Our target is YfcL, an uncharacterized protein from Escherichia coli. The site we will look at is mostly helical, with some adjoining loop, and it mixes charged side chains with hydrophobic ones.

Here is the target sequence: MIAEFESRILALIDGMVDHASDDELFASGYLRGHLTLAIAELESGDDHSAQAVHTTVSQSLEKAIGAGELSPRDQALVTDMWENLFQQASQQ

Our binder is a nanobody of 116 residues, and it starts as: QLQLVESGGGLVQAGGSMRLSCAASGTISNKLMGWHRQAPGKQRELVAKIFLDAIYYDDSVKGRFTISRDNTKNTVYLQMNSLKVEDTAVYYCAAIVRGEDYKTYWGQGTQVTVSS

Here is the predicted structure of the unmutated complex.
């Protein structure tokens, strides 16, 4: 279920912010925004799979990166965090 | 250059509430914003920080303080409830601009004094 999958990712994000590194706060906040928008978009459609979430979030990030929203360092940070969160949430 | 101006500090009795504001001279929606405080004779310490929907609070203020922002007014707030004498400090607003050079901008600070 797409809502349960979103909840797992959000819980992982919340666990990361306990130590308050600026990089972690930035990347987690950035990813939470993209995830929330992607889930809202997917809920209005027919594909509610985890793979659809991954594709939609990844495309949203690629679009933002192409628009120049992130430095190269922050691009790597956000991309690496997203893949790790998705992998962890998918293993449950 | 981004300028930050804090306001809303003053004297309040323990158990009371106070709201601090930090007006920025420019856009804050893409910046990590935070509140720090410095008590007499102590080092400046992080109180709370916010980026988009991600929020961090120091354990000493969790459940009592709420950071928020209004991007249309370029303003960050700190709602402080259930104030304690140990919350007495100068409170500083900070903005971290992420880019090639990591740069932190600070406000002048606003005094908060909590009397018992």

Numbering runs sequentially along each chain, with no antibody scheme. Every structure and outcome here comes from computation, and none from experiment. In each trial, a script mutates the best design so far, which we will call the parent sequence. At the outset, the nanobody cannot be placed on the target with any confidence.

Trial 1 makes three changes to the binder's CDR2: I to Y at position 50, F to V at position 51, and D to T at position 53. The predicted outcome for binding is a decline. Neither version has a reliable placement, so contacts cannot tell us why.

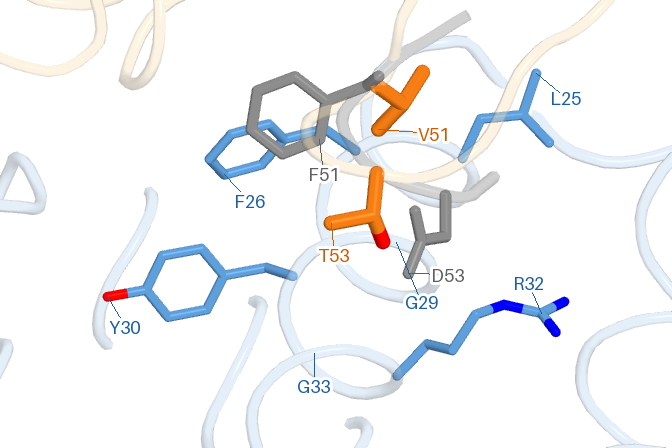
F to V at position 51 and D to T at position 53, with old side chains gray, new ones orange, and target residues including L25, F26 and R32 blue. Here and below, any dashes link polar atoms that lie close in one sampled model; the text follows the consensus of the predictions, so the two can differ.

Trial 2 builds a variant from the parent sequence with Y to F at position 56, in CDR2, and Y to W at position 102, in CDR3. It is predicted to be the weaker binder. Both positions stay aromatic and lose a hydroxyl, but we have no dependable contacts to interpret.

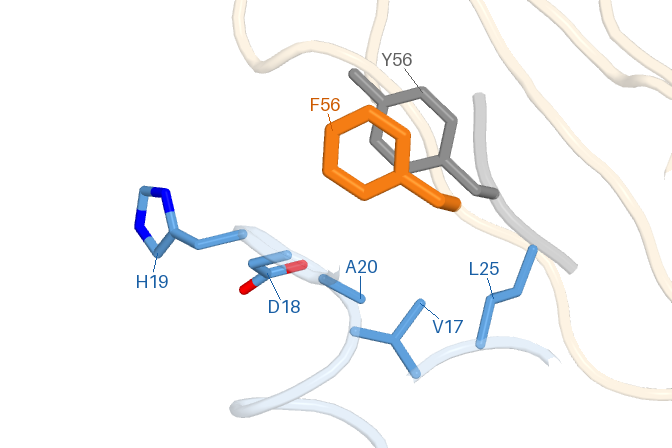
Y to F at position 56, with target V17, D18, A20 and L25.

In trial 3, there is reason to expect that L to F at position 52, D to E at position 53, and Y to K at position 56 together make binding weaker. The pose remains uncertain, and we cannot divide the blame among these CDR2 mutations.

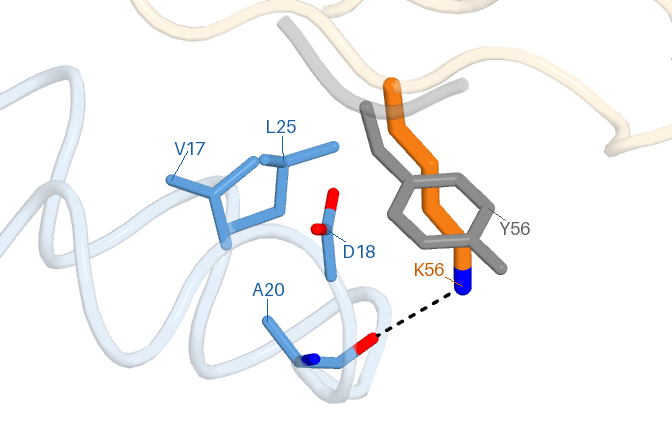
Y to K at position 56, with target V17, D18, A20 and L25.

For trial 4, R to N at position 98, the model reports impaired binding. CDR3 loses a long, positive side chain, which might matter against an acidic target, although no trustworthy pose supports that guess.

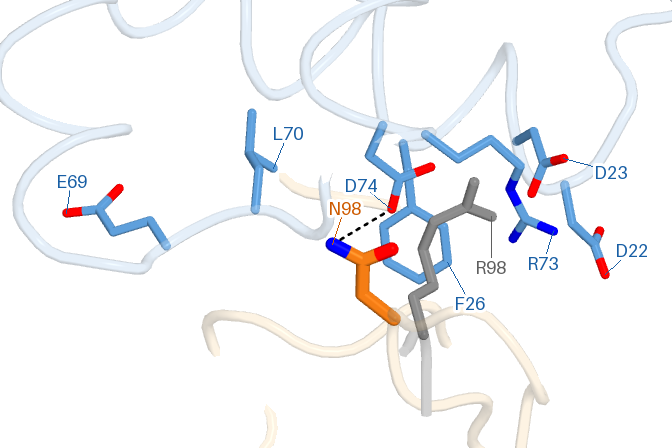
R to N at position 98, with target D22, D23, F26 and D74.

Trial 5 changes I to Y at position 55, in CDR2. The computed outcome for binding is essentially no change. An aromatic ring in place of a branched chain leaves the placement unresolved, and we keep the parent sequence.

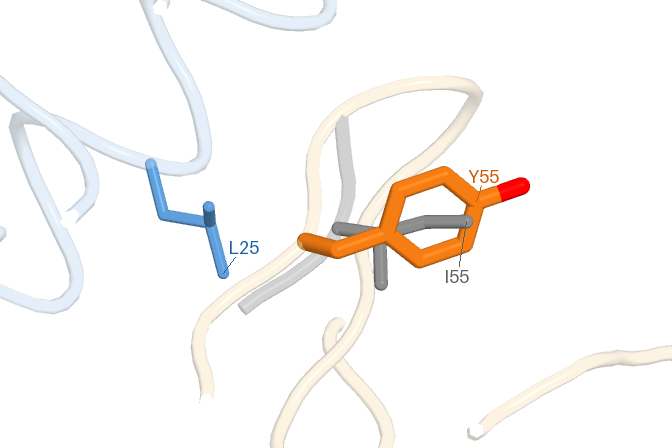
I to Y at position 55, with target L25.

The variant in trial 6 carries I to N at position 96, in CDR3. It is predicted to bind neither more strongly nor more weakly. Going from hydrophobic to polar here settles no pose, and the mutation is dropped.

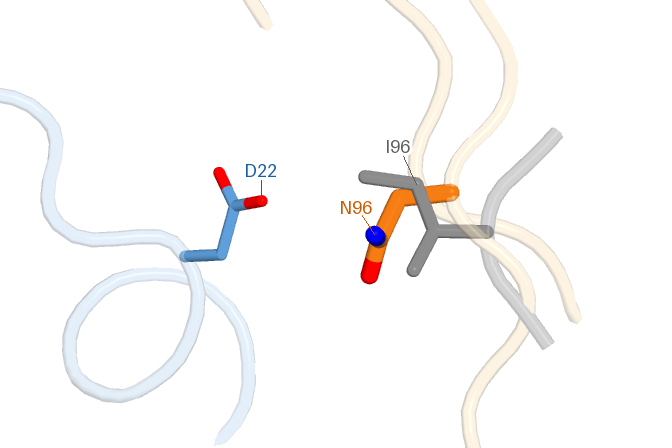
I to N at position 96, with target D22.

In trial 7, we can expect R to K at position 98 to weaken binding. Again there are no reliable contacts. But lysine keeps the charge and, like asparagine, falls short, which suggests that arginine's reach or its broad hydrogen-bonding tip matters.

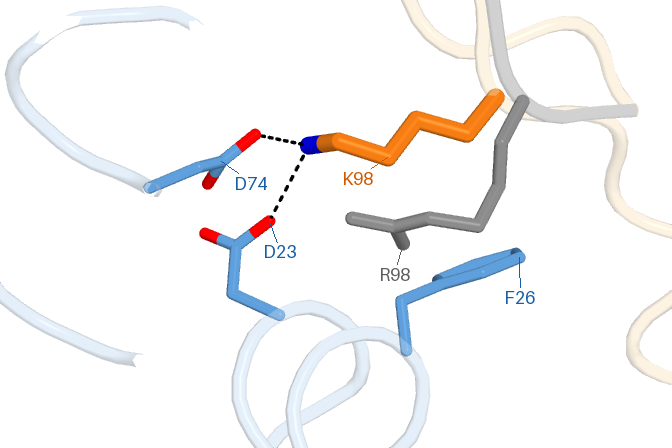
R to K at position 98, the old binder laid onto the new pose, with target D23, F26 and D74.

For trial 8, with L to I at position 32, D to G at position 53, and Y to K at position 56, the model gives roughly unaltered binding. These CDR1 and CDR2 mutations leave the pose in doubt, and the starting design remains our parent sequence.

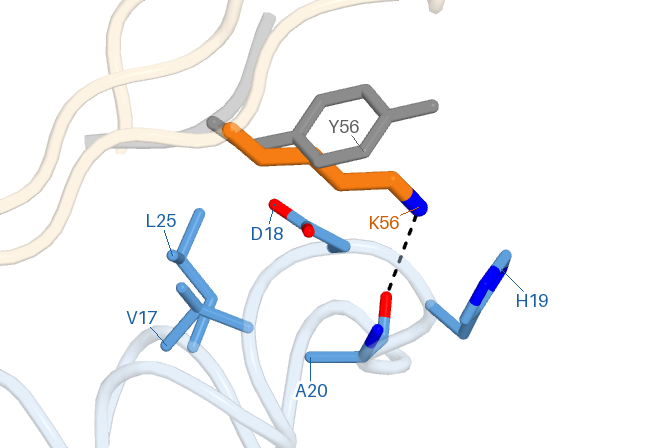
Y to K at position 56, with target V17, D18, H19, A20 and L25.

Trial 9 makes one change, L to I at position 32. The predicted outcome for binding is an improvement. The nanobody now takes a credible position, with its I32 resting against target D22 and L25. Isoleucine is the same size as leucine but branches closer to the backbone, so the benefit probably comes from shape. In trial 8, the accompanying mutations apparently masked it. This becomes the parent sequence.

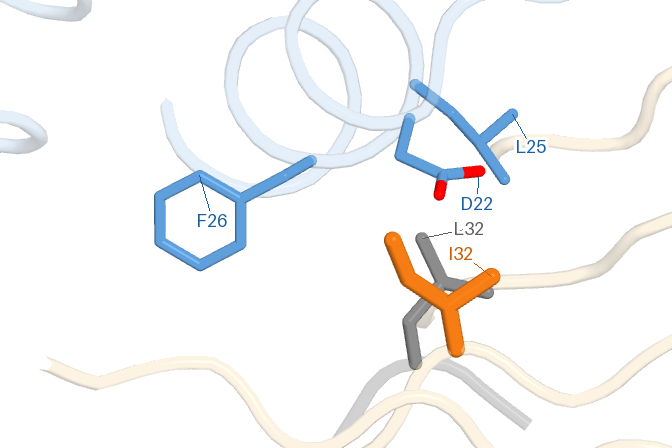
L to I at position 32, with target D22, L25 and F26.

Trial 10 builds on that with K to M at position 49, L to V at position 52, and R to Y at position 98. The variant is predicted to be a far weaker binder, and its placement becomes uncertain. Consider what it gives up. Binder K49, in CDR2, forms a salt bridge with target D22, hydrogen bonds to the A20 backbone, and touches L25. Binder L52 sits against target G29. Binder R98 pairs with target D23 and D74, hydrogen bonds to the D22 backbone, and leans on F26. Removing two positive charges that face acids is a plausible cause, though no mutation is isolated. We discard all three.

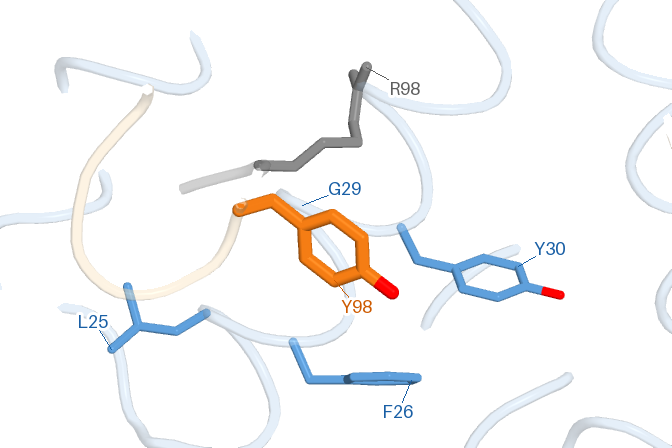
R to Y at position 98, the old binder laid onto the new pose, with target L25, F26, G29 and Y30.

In trial 11, L to F at position 52 is expected to make binding neither stronger nor weaker. The leucine touches target G29, and the larger ring reaches Y30 as well. Extra contact does not always pay, and the parent sequence stands.

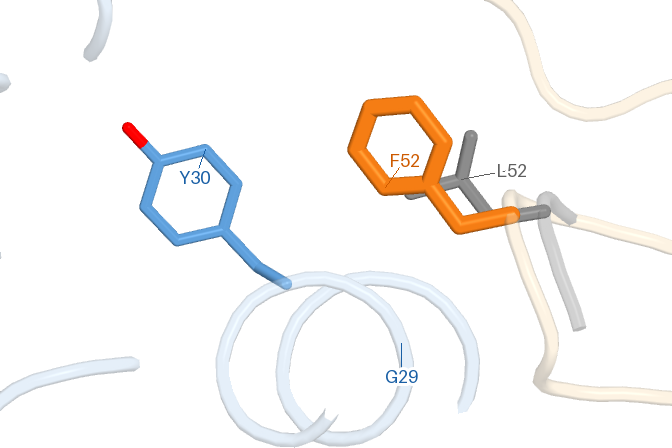
L to F at position 52, with target G29 and Y30.

For trial 12, Y to K at position 56, the model returns about the same binding. The tyrosine lies against target D18 and A20, whereas the lysine hydrogen bonds to the A20 backbone. Meanwhile binder K49 loses its own bond to that backbone, and packing shifts elsewhere, so gains and losses may cancel. We keep the tyrosine. Notice that this variant differs from trial 8 only at position 53, which points to the glycine as the liability there.

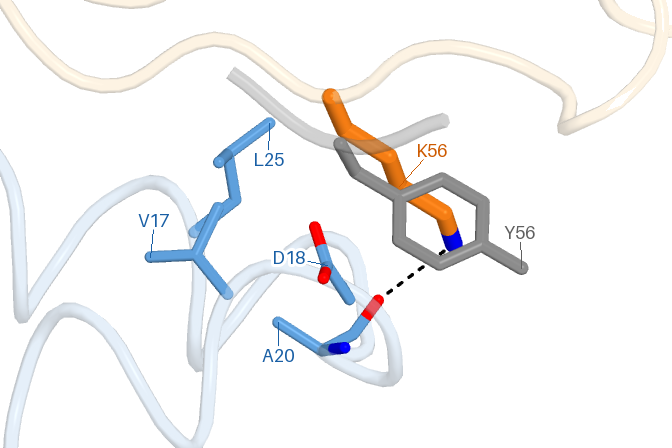
Y to K at position 56, alongside target V17, D18, A20 and L25.

Trial 13 changes D to E at position 53, A to L at position 54, and Y to V at position 56. The predicted outcome for binding is a large improvement. Where the aspartate only grazes target R32, the longer glutamate lies against it and forms a salt bridge. The alanine meets only target L25, while the leucine spreads across V17, L25, S28 and G29. The valine trades the tyrosine's contacts with target D18 and A20 for the hydrophobic V17 and L25.

Elsewhere, binder I32 gains target F26, binder I96 meets target D22, and the binder's framework D59 hydrogen bonds to target H19. Better hydrophobic coverage and charge pairing probably both contribute, but the credit belongs to the group. All three mutations enter the parent sequence.

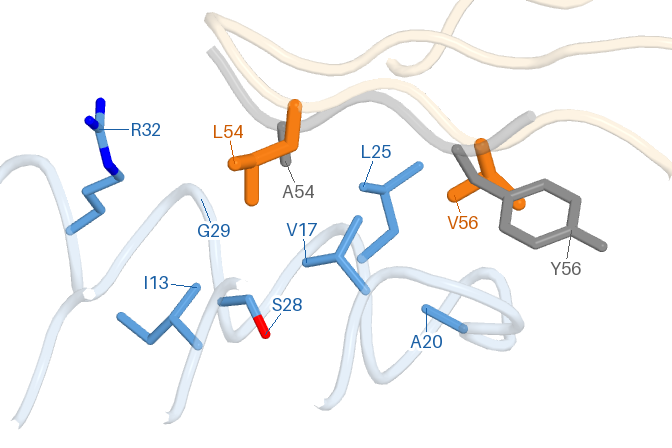
A to L at position 54 and Y to V at position 56, with target V17, L25, S28 and G29.

The variant in trial 14 has E to D at position 100, in CDR3. As modelled, it is neither the stronger nor the weaker binder. The glutamate just brushes target S71, and the shorter aspartate has no lasting partner. Binder Y102 gains a hydrogen bond and packing with target D23, perhaps offsetting the lost links from binder D59 and K62 to target H19 and D18. We stay with glutamate.

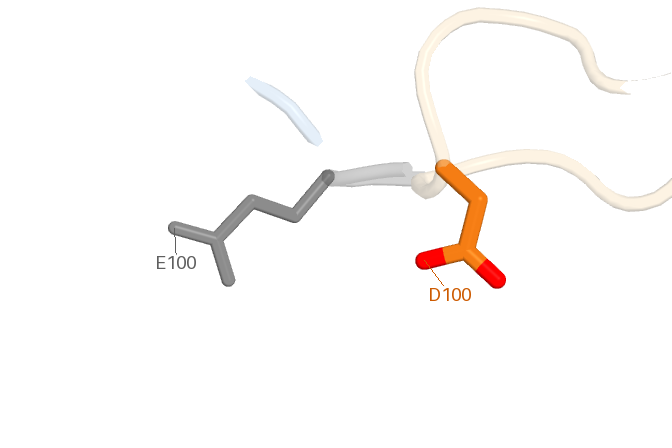
E to D at position 100, the old binder laid onto the new pose, with no target residue near enough to draw.

In trial 15, there is reason to expect that F to T at position 51 and E to W at position 53 make binding far weaker. In the parent sequence, binder F51 covers target L25, F26 and G29, and binder E53 pairs with target R32. The variant can no longer be placed reliably. Threonine is probably too small and polar to replace the ring, and tryptophan cannot form the salt bridge. Either or both could be responsible, and neither is kept.

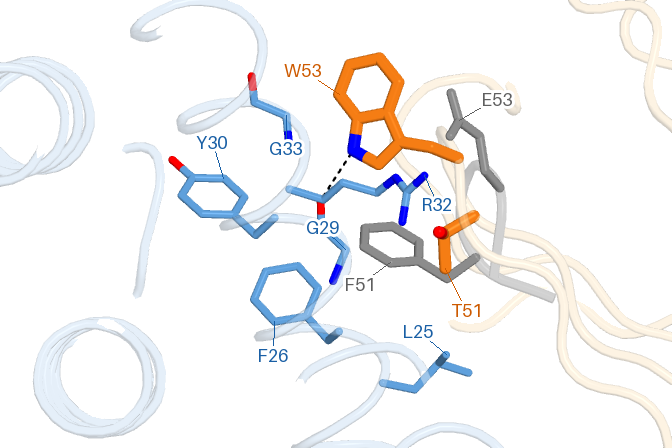
F to T at position 51 and E to W at position 53, with target L25, F26, G29 and R32.

For trial 16, K to H at position 31 and L to R at position 52, the model gives slightly improved binding. Position 31, in CDR1, has no persistent target contact before or after. Position 52 shifts from target G29 to Y30, whose aromatic ring can suit arginine's long chain and flat tip. Binder L54 also picks up target I13, while binder I96 loses target D22. We cannot assign this small gain to either mutation, and both are carried forward.

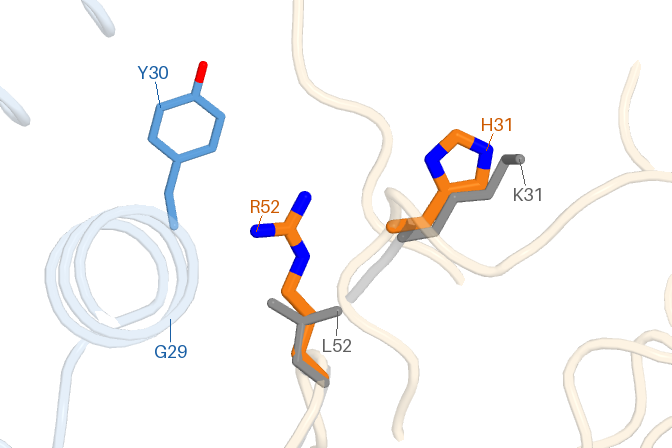
K to H at position 31 and L to R at position 52, with target G29 and Y30.

That gives us the best design overall, with a confidently modelled interface and far better predicted binding than the start. It carries H31, I32, R52, E53, L54 and V56, and it reads: QLQLVESGGGLVQAGGSMRLSCAASGTISNHIMGWHRQAPGKQRELVAKIFRELIVYDDSVKGRFTISRDNTKNTVYLQMNSLKVEDTAVYYCAAIVRGEDYKTYWGQGTQVTVSS

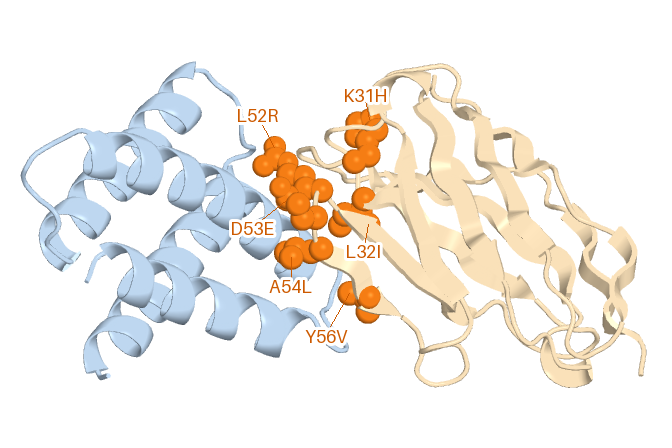
The whole final complex, with the target pale blue, the binder pale orange, and side chains that differ from the start as orange spheres.

So what does this target want? The predictions favor a hydrophobic center, supplied mainly by CDR2, over target V17, L25, F26 and G29. On the binder, that means an aromatic F51, aliphatic L54 and V56, and isoleucine at position 32, the one mutation that helps when tried alone. Binder position 52 seems more permissive, accepting leucine, phenylalanine or arginine.

Around that center, the predictions favor complementary charges with enough reach. Binder K49 pairs with target D22, binder E53 with target R32, and binder R98 with target D23 and D74, despite the target's positive R73 nearby. The framework links from binder D59 and K62 appear more replaceable. The things to avoid are replacing R98, even with lysine, putting glycine at position 53, and making combined changes that strip away the ring at position 51 or the charges at positions 49 and 53.